Mutating a minibinder against a Lentisphaerota dTTP/UTP pyrophosphatase

Target, the pyrophosphatase or possibly one domain of it: MPCMRKLILASASARRRYLLLEMGVPFELAPADVAEISDAVYAPNVSFLNAIAKAEKIASERPLELVLGADTVIELGGHILGKPNDDAHAAEMLALLSGREHFVVTAVCLRRLSDSVFCLFGEATRVRFKRLSRELIAEYLRKVHTLDKAGAYAIQEHGDMIVERIDGPLDNVIGLPCDKLGKALRALRFIS

Starting binder, 63 residues: MRRRRDDDDFYLFPILIRRPDGEIVVPDDDPEPDDDDEVVTLRIRTSDGAEFTVTVIRRPARR

In silico complex, binder last:
Amino acid sequence: MPCMRKLILASASARRRYLLLEMGVPFELAPADVAEISDAVYAPNVSFLNAIAKAEKIASERPLELVLGADTVIELGGHILGKPNDDAHAAEMLALLSGREHFVVTAVCLRRLSDSVFCLFGEATRVRFKRLSRELIAEYLRKVHTLDKAGAYAIQEHGDMIVERIDGPLDNVIGLPCDKLGKALRALRFIS
Amino acid sequence: MRRRRDDDDFYLFPILIRRPDGEIVVPDDDPEPDDDDEVVTLRIRTSDGAEFTVTVIRRPARR
């Protein structure tokens, strides 16, 4: 009987690890250390290029393995919101998102060099914020560490304080579009 | 589960798959862009020299 193949997760994200565990997909962690772009004009370009770069980096080191690279960006009004520099910047980002809709765009690349497998997909989820007072923003930032998070928020941590409505897949906002990932892995015959 | 709300979606993403036998599969039946949609074409070159074109459709919010 052949050994079970493992997916290589080229991400340091604990949220993506959790989502893969929930899917029941066996995997191993191999975080990619690549220079990420964050200032391009269009969110899908940024997320796709970063996801590809992460997957290609680890696939070059592990050419026999199927590697998953992913990247998540926030887009508001055609502009990408990155990670805040400090708490003051985080408060500015939350105020900017207040009472508005934005997109969370996640791109995924599946890559295996040995047999030239390449898979690319993305997902966008529309998120509406409540109107946020300065006092609520300050309270949220005391409860949630946001400096490592695009848009200065994490939906799974006190999301009810700031989010009014989500239109689209929640797991995409968390970090992976799991329905599309499952479909892609089946199409690659990596899972049944 | 696949969710598509045509009247609410701002982005439509195809799935591009190249299998070990070299077959390219696009397993999604997304609607055609209309005149109000923004269409972005991404040209992707892989490290082994293959080139792919991916089309992403942005649908504006309805008024």
């Amino acid at each position: 009987m052949p050994c079970m193949r493992k997916l290589i997760l080229a991400s340091a994200s604990a949220r993506r690890r959790y989502l893969l565990l929930e899917m029941g997909v066996p995997f191993e962690l191999a975080p990619a250390d690549v220079a990420e772009i964050s200032d391009a004009v269009y969110a899908p370009n940024v997320s796709f290029l970063n996801a590809i770069a992460k997957a290609e980096k680890i696939a070059s080191e592990r050419p026999l393995e199927l590697v998953l690279g992913a990247d998540t960006v926030i887009e508001l009004g055609g502009h990408i919101l990155g990670k805040p520099n400090d708490d003051a910047h985080a408060a500015e980002m939350l105020a900017l998102l207040s009472g508005r809709e934005h997109f969370v765009v996640t791109a995924v690349c599946l890559r295996r060099l040995s047999d030239s497998v390449f898979c690319l997909f993305g997902e966008a989820t529309r998120v509406r914020f409540k109107r946020l007072s300065r006092e609520l923003i300050a309270e949220y930032l005391r409860k949630v560490h946001t400096l490592d998070k695009a848009g200065a928020y994490a939906i799974q941590e006190h999301g009810d304080m700031i989010v009014e409505r989500i239109d689209g897949p929640l797991d995409n906002v968390i970090g992976l579009p799991c329905d599309k990932l499952g479909k892609a892995l089946r199409a690659l015959r990596f899972i049944s | 589960m696949r969710r598509r709300r045509d009247d609410d979606d701002f982005y439509l993403f195809p799935i591009l798959i190249r299998r070990p036998d070299g077959e390219i599969v696009v397993p999604d039946d997304d609607p055609e862009p209309d005149d109000d949609d923004e269409v972005v074409t991404l040209r992707i070159r892989t490290s082994d020299g293959a080139e792919f074109t991916v089309t992403v459709i942005r649908r504006p919010a309805r008024r």

The site centres on an exposed target strand, whose Phe118 and Leu120 pair backbone to backbone with the binder's second strand. Target Tyr42, Pro44, Phe48 and Ile52 form a largely hydrophobic surface alongside, with Glu56, Glu75, Arg111 and Arg126 around it. All structures and binding outcomes here come from computation, not experiment. Each candidate is made from the best design so far, called the reference, and every mutation is in the binder.

1. Arg19Trp replaces a second-strand arginine that hydrogen-bonds to the backbone of target Ala187 and lies near the like charge of target Arg189. Computed binding goes down. The binder cannot be placed reliably, so poor accommodation of the bulky indole is only a guess.

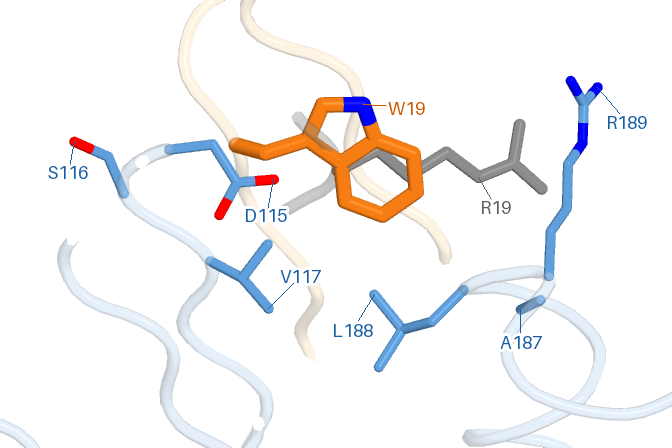
Arg19Trp near target Ala187, Leu188 and Arg189, with the old side chain gray, the new one orange and target residues blue. Only one of the repeated predictions is pictured each time, with dashes for its possible hydrogen bonds; some don't hold up in repeat predictions, and the text doesn't count them.

2. Thr46Asn alters a fourth-strand residue resting against target Arg111 and Phe118. The prediction is essentially unchanged. Asparagine keeps only the Phe118 contact, but binder Ser47 gains a hydrogen bond to target Arg111, which may compensate.

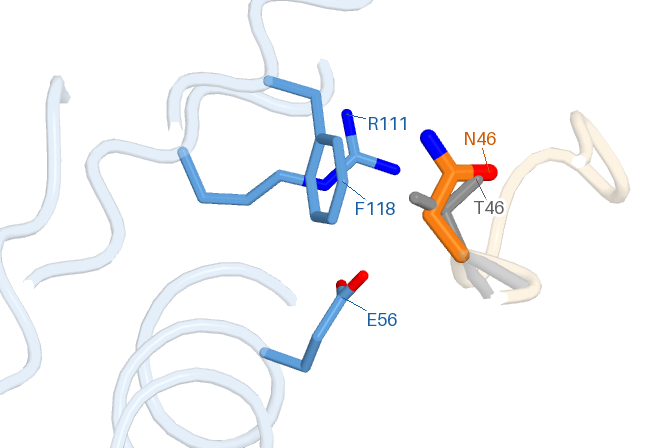
Thr46Asn with target Glu56, Arg111 and Phe118.

3. Phe13His + Pro14Leu + Ile17Val + Arg58Lys spans a loop and two strands. Loop residue Phe13 sits in a pocket of target Pro44, Phe48, Val105 and Gly122 to Ala124, while Pro14 grazes target Leu120 and Phe121. Ile17 meets target Cys119 and Leu188, and Arg58 lies on target Tyr42 and salt-bridges Glu75. The result is a predicted loss. No dependable complex emerges; reduced hydrophobic packing is plausible, but no single mutation can be blamed.

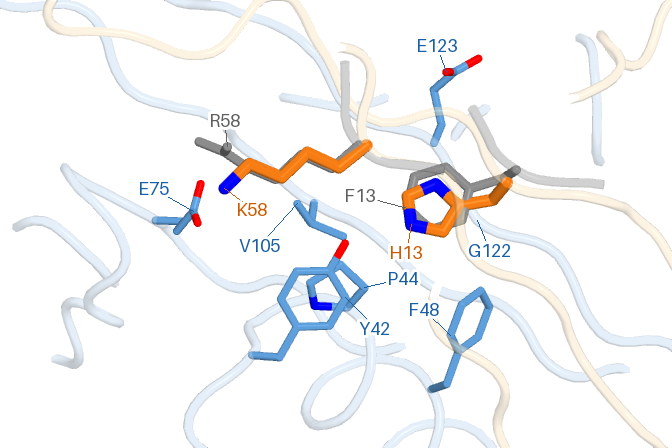
Phe13His and Arg58Lys with target Tyr42, Pro44, Phe48 and Glu75.

4. Phe13Val + Arg18Gln + Ser47Asn + Asp48Trp changes the pocket residue, a strand residue paired with target Phe118, and a polar loop. In that loop, Ser47 hydrogen-bonds to target Glu56, and Asp48 engages target Arg111 and Ser116. Computed binding goes down sharply. The binder's placement is uncertain, though a smaller pocket residue and a lost salt bridge could both contribute.

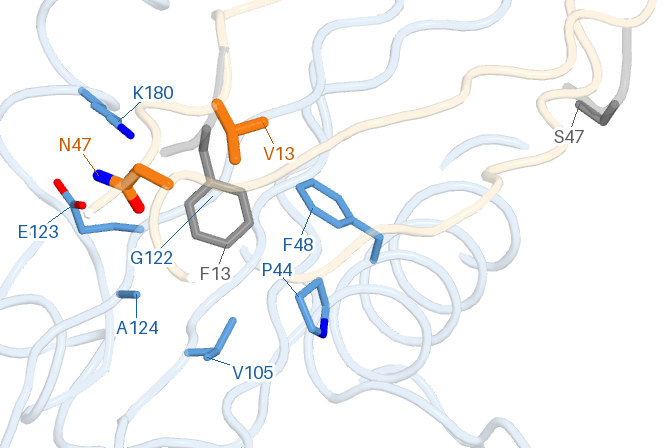
Phe13Val and Ser47Asn, with target Pro44, Phe48 and Val105.

5. Pro27Gln falls in the third strand, where proline has no consistent target contact. Predicted binding holds level. Glutamine just grazes target Ala187, probably too lightly to matter, and binder Asp8 loses its salt bridge to target Arg126 at no evident net cost.

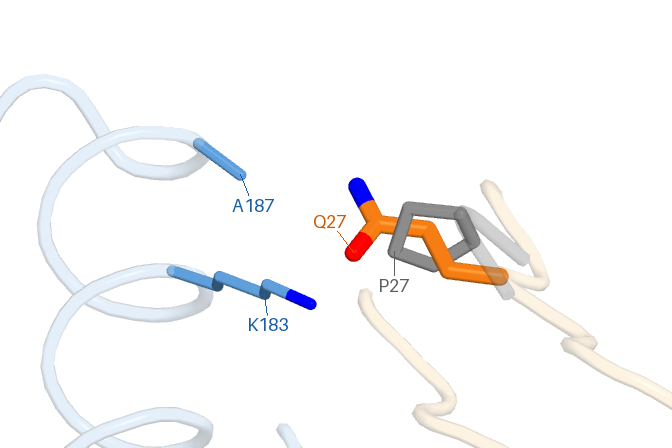
Pro27Gln with target Lys183 and Ala187.

6. Phe13His alone replaces the pocket phenylalanine, whose backbone also hydrogen-bonds to target Lys180. This gives a predicted loss. Histidine leaves the pocket and only brushes Lys180. Binder Leu12 picks up target Phe48 and Gly122, while binder Tyr11 loses target Pro44 and its hydrogen bond to Glu75. The polar ring apparently suits this hydrophobic hollow poorly, unsettling its neighbours too.

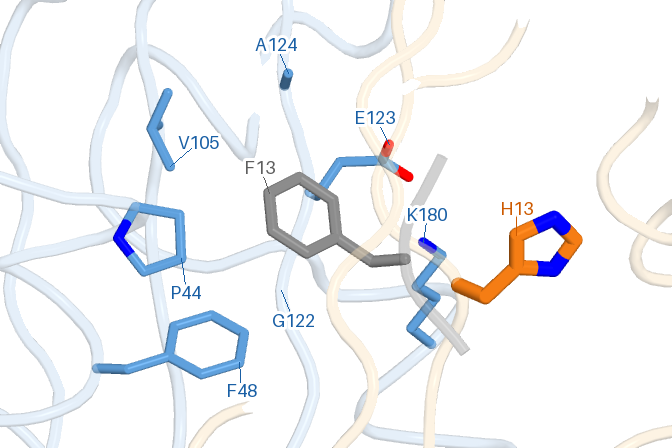
Phe13His with target Pro44, Phe48, Val105 and Lys180.

7. Val56Thr swaps a methyl for a hydroxyl on a fifth-strand side chain touching target Pro44 and Phe48. Computed binding goes up, and this candidate becomes the reference. Threonine lies against target Tyr42 instead. It keeps the branched shape that strands favor, and its hydroxyl may suit the partly polar tyrosine.

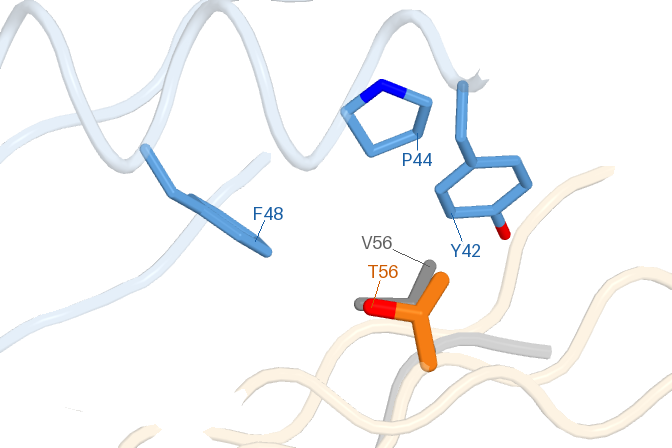
Val56Thr with target Tyr42, Pro44 and Phe48.

8. Thr41Asp puts a charge on the fourth strand, where threonine only skims target Asn45. There is no appreciable predicted change. Aspartate makes the same glancing contact, suggesting a peripheral position.

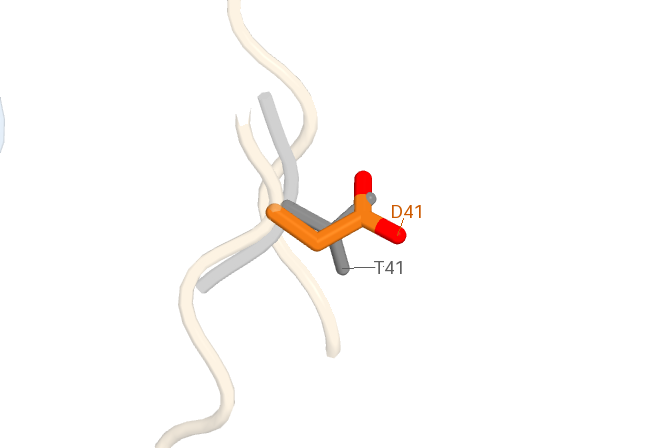
Thr41Asp, with no target residue near enough to draw.

9. Arg5Met + Asp29Ile + Val40Pro + Ser47Trp changes three loop residues and the fourth strand. Arg5 salt-bridges target Asp167, Asp29 has no stable partner, Val40 touches target Tyr42, and Ser47 hydrogen-bonds to target Glu56. A large predicted loss follows, without a trustworthy structure. Proline may disrupt the strand, and tryptophan cannot mimic serine's small hydroxyl, but these effects are not separated.

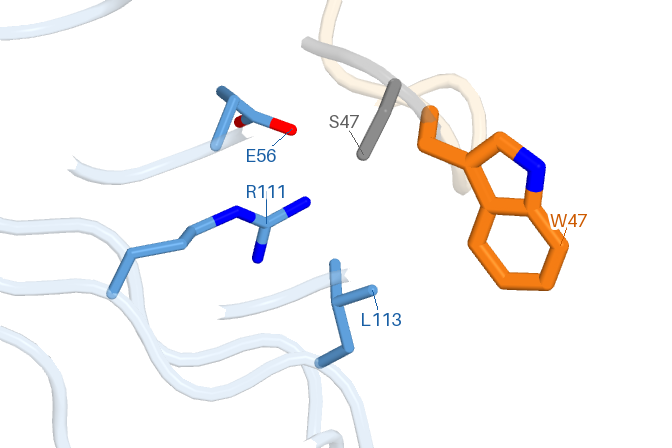
Ser47Trp with target Glu56, Arg111 and Leu113.

10. Phe13Tyr adds a hydroxyl to the ring seated among target Pro44, Phe48, Val105 and Gly122 to Ala124. Computed binding goes down. Tyrosine retains these contacts except Ala124. As with histidine, the likely problem is polarity in a nonpolar pocket, here perhaps with some crowding.

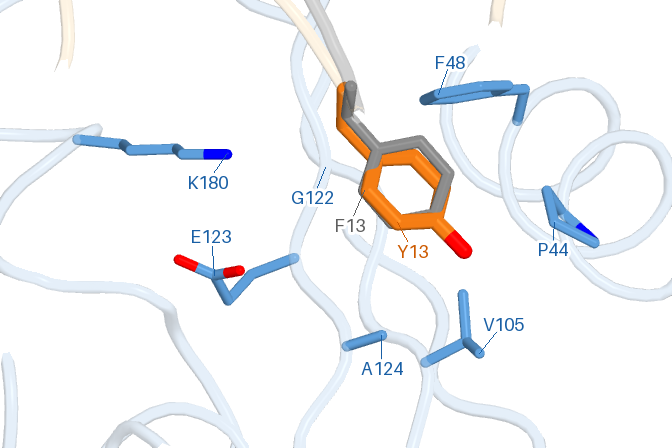
Phe13Tyr with target Phe48, Val105 and Ala124.

11. Thr46Asn returns on the reference carrying Thr56, where Thr46 leans only on target Phe118. Computed binding stays about the same. Asparagine preserves that contact, so either small polar residue seems adequate.

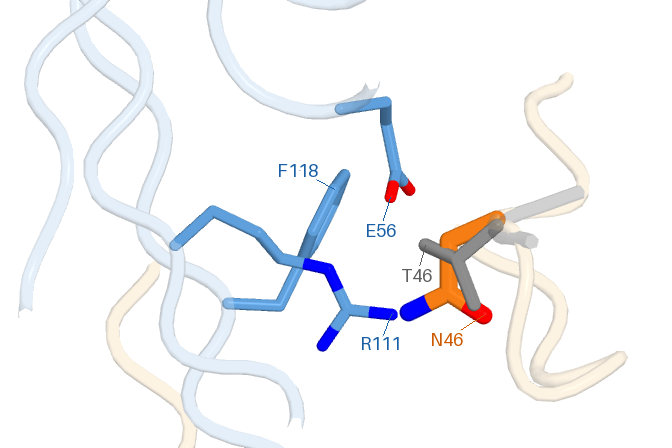
Thr46Asn beside target Glu56, Arg111 and Phe118.

12. Arg19Met removes the charge near target Arg189 and the group that hydrogen-bonds to target Ala187. Neither gain nor loss is predicted. Methionine settles against target Leu188, so packing and relief of repulsion may offset the missing bond.

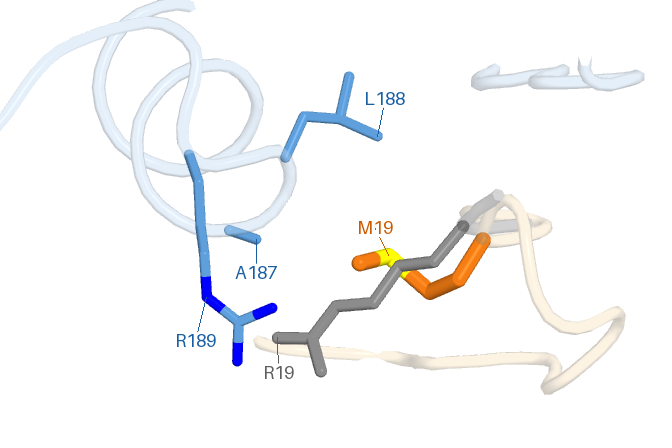
Arg19Met with target Ala187, Leu188 and Arg189.

13. Phe13Tyr + Ile15Arg + Asp29Gly + Thr46Ala combines changes at the pocket residue and the non-contacting Asp29 with two on strands. Ile15 rests on target Phe121 and Lys180, and Thr46 on target Phe118. The predicted loss is large, and the binding arrangement is unresolved. Phe13Tyr is already unfavorable alone, and arginine beside target Lys180 may add repulsion.

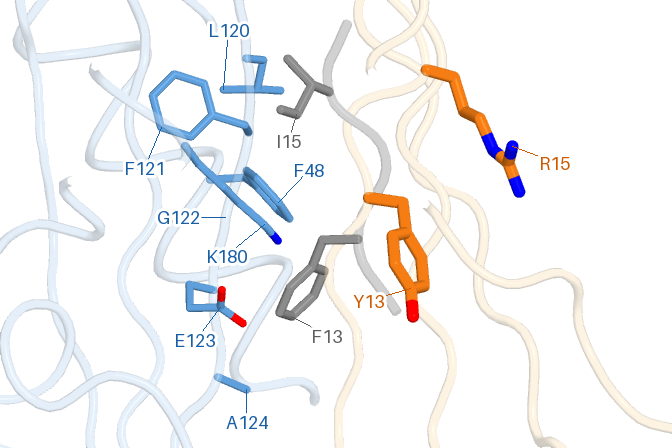
Phe13Tyr and Ile15Arg with target Phe48, Phe121 and Lys180.

14. Pro27Leu revisits the third-strand proline that lacks a regular target contact. It brings a predicted gain and joins Thr56 in the reference. Leucine lightly touches target Lys183 and Ala187. Binder Ile15 now reaches Lys183 too, and hydrogen bonds form from the binder's Phe13 backbone to target Lys180 and from binder Arg18 to the target's Ser116 backbone. Since glutamine gave no gain, hydrophobicity may matter more than removing proline. The contacts explain this only partly, as the same three indirect additions also accompany Arg19Met.

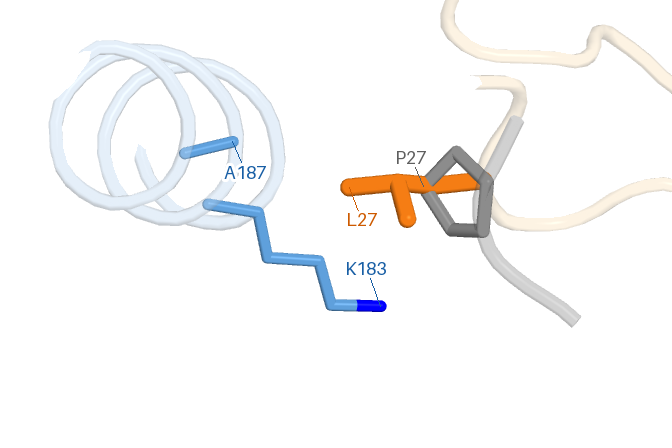
Pro27Leu with target Lys183 and Ala187.

15. Arg19Leu again replaces the arginine bonded to the backbone of target Ala187. Computed binding hardly moves. Leucine makes faint contacts with target Asp115, Val117, Ala187 and Leu188. The position appears to accept aliphatic chains more readily than tryptophan's large ring.

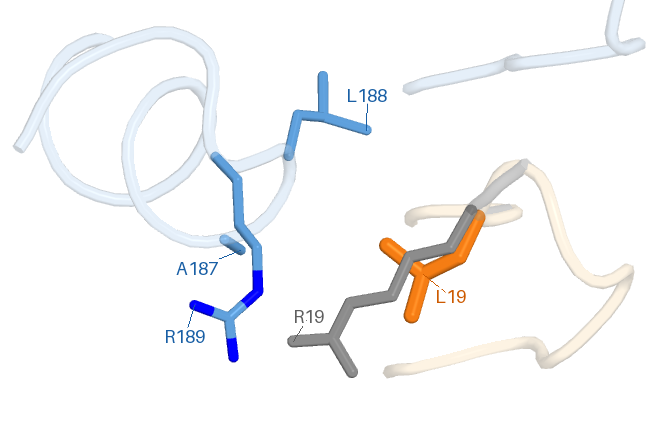
Arg19Leu with target Ala187, Leu188 and Arg189.

16. Leu16Tyr alters the second-strand residue whose backbone pairs with target Leu120. The prediction is flat. The pairing survives, presumably because it depends little on the side chain, and tyrosine adds no packing.

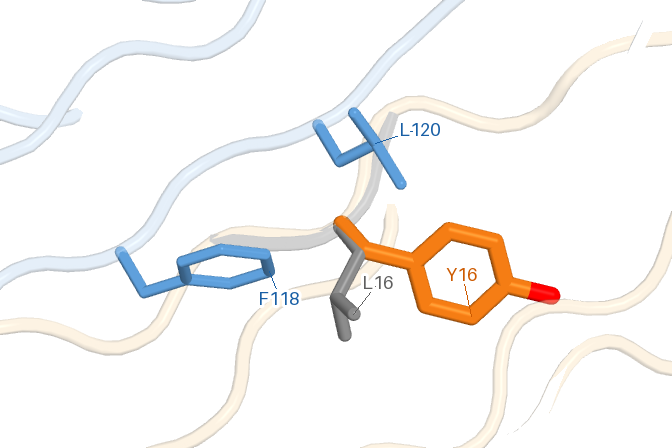
Leu16Tyr with target Phe118 and Leu120.

17. Leu16Phe + Arg18Gln + Ala50Gln + Val54Met covers the second and fifth strands. Leu16 pairs with target Leu120, Arg18 hydrogen-bonds to target Ser116 and Phe118, Ala50 has no lasting contact, and Val54 touches target Phe48 and Leu120. Computed binding goes up, making this the reference. Phe16 adds packing against target Phe118, Gln50 brushes target Ser116, and Gln18 and Met54 keep their predecessors' partners. Fuller hydrophobic coverage is a reasonable explanation, though the credit belongs to the set.

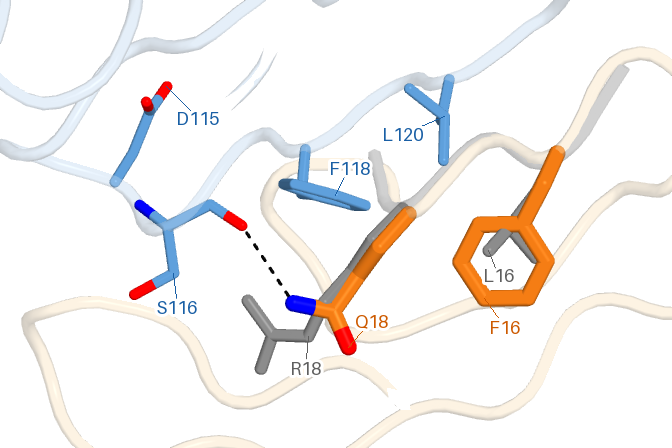
Arg18Gln and Leu16Phe with target Asp115, Ser116, Phe118 and Leu120.

The best design carries Leu16Phe + Arg18Gln + Pro27Leu + Ala50Gln + Val54Met + Val56Thr. It shows a large predicted gain over the start, with a confidently modelled interface.

Final binder: MRRRRDDDDFYLFPIFIQRPDGEIVVLDDDPEPDDDDEVVTLRIRTSDGQEFTMTTIRRPARR

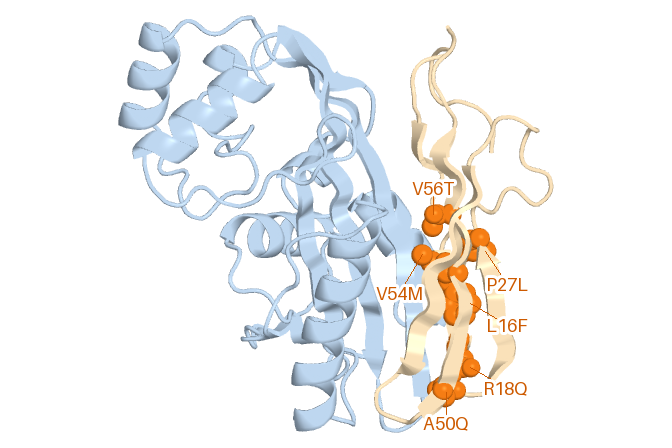
The final complex, with the target pale blue, the binder pale orange and side chains differing from the start as orange spheres.

The predictions favor a binder whose positions 16 and 18 pair through the backbone with target Leu120 and Phe118, surrounded by hydrophobic side chains. The clearest preference is phenylalanine at binder position 13, where both histidine and tyrosine lower computed binding. Binder Ile15 and Ile17 cover one side of the target strand, while binder Phe16, Leu42, Ile44, Phe52 and Met54 cover the side bearing target Phe118 and Leu120 and the adjoining helix. Leucine is favored at binder position 27, and threonine at 56, where it hydrogen-bonds to target Tyr42 in the final model.

At the rim, the favored design keeps binder Tyr11, Ser47 and Asp48 matched to target Glu75, Glu56 and Arg111 respectively, although none is tested alone. Binder positions 19, 41 and 46 allow some variation. The predictions argue against polar rings at 13 and tryptophan at 19. Less certainly, because they appear only in combinations, they also disfavor arginine at 15, proline at 40 and tryptophan at 47 or 48.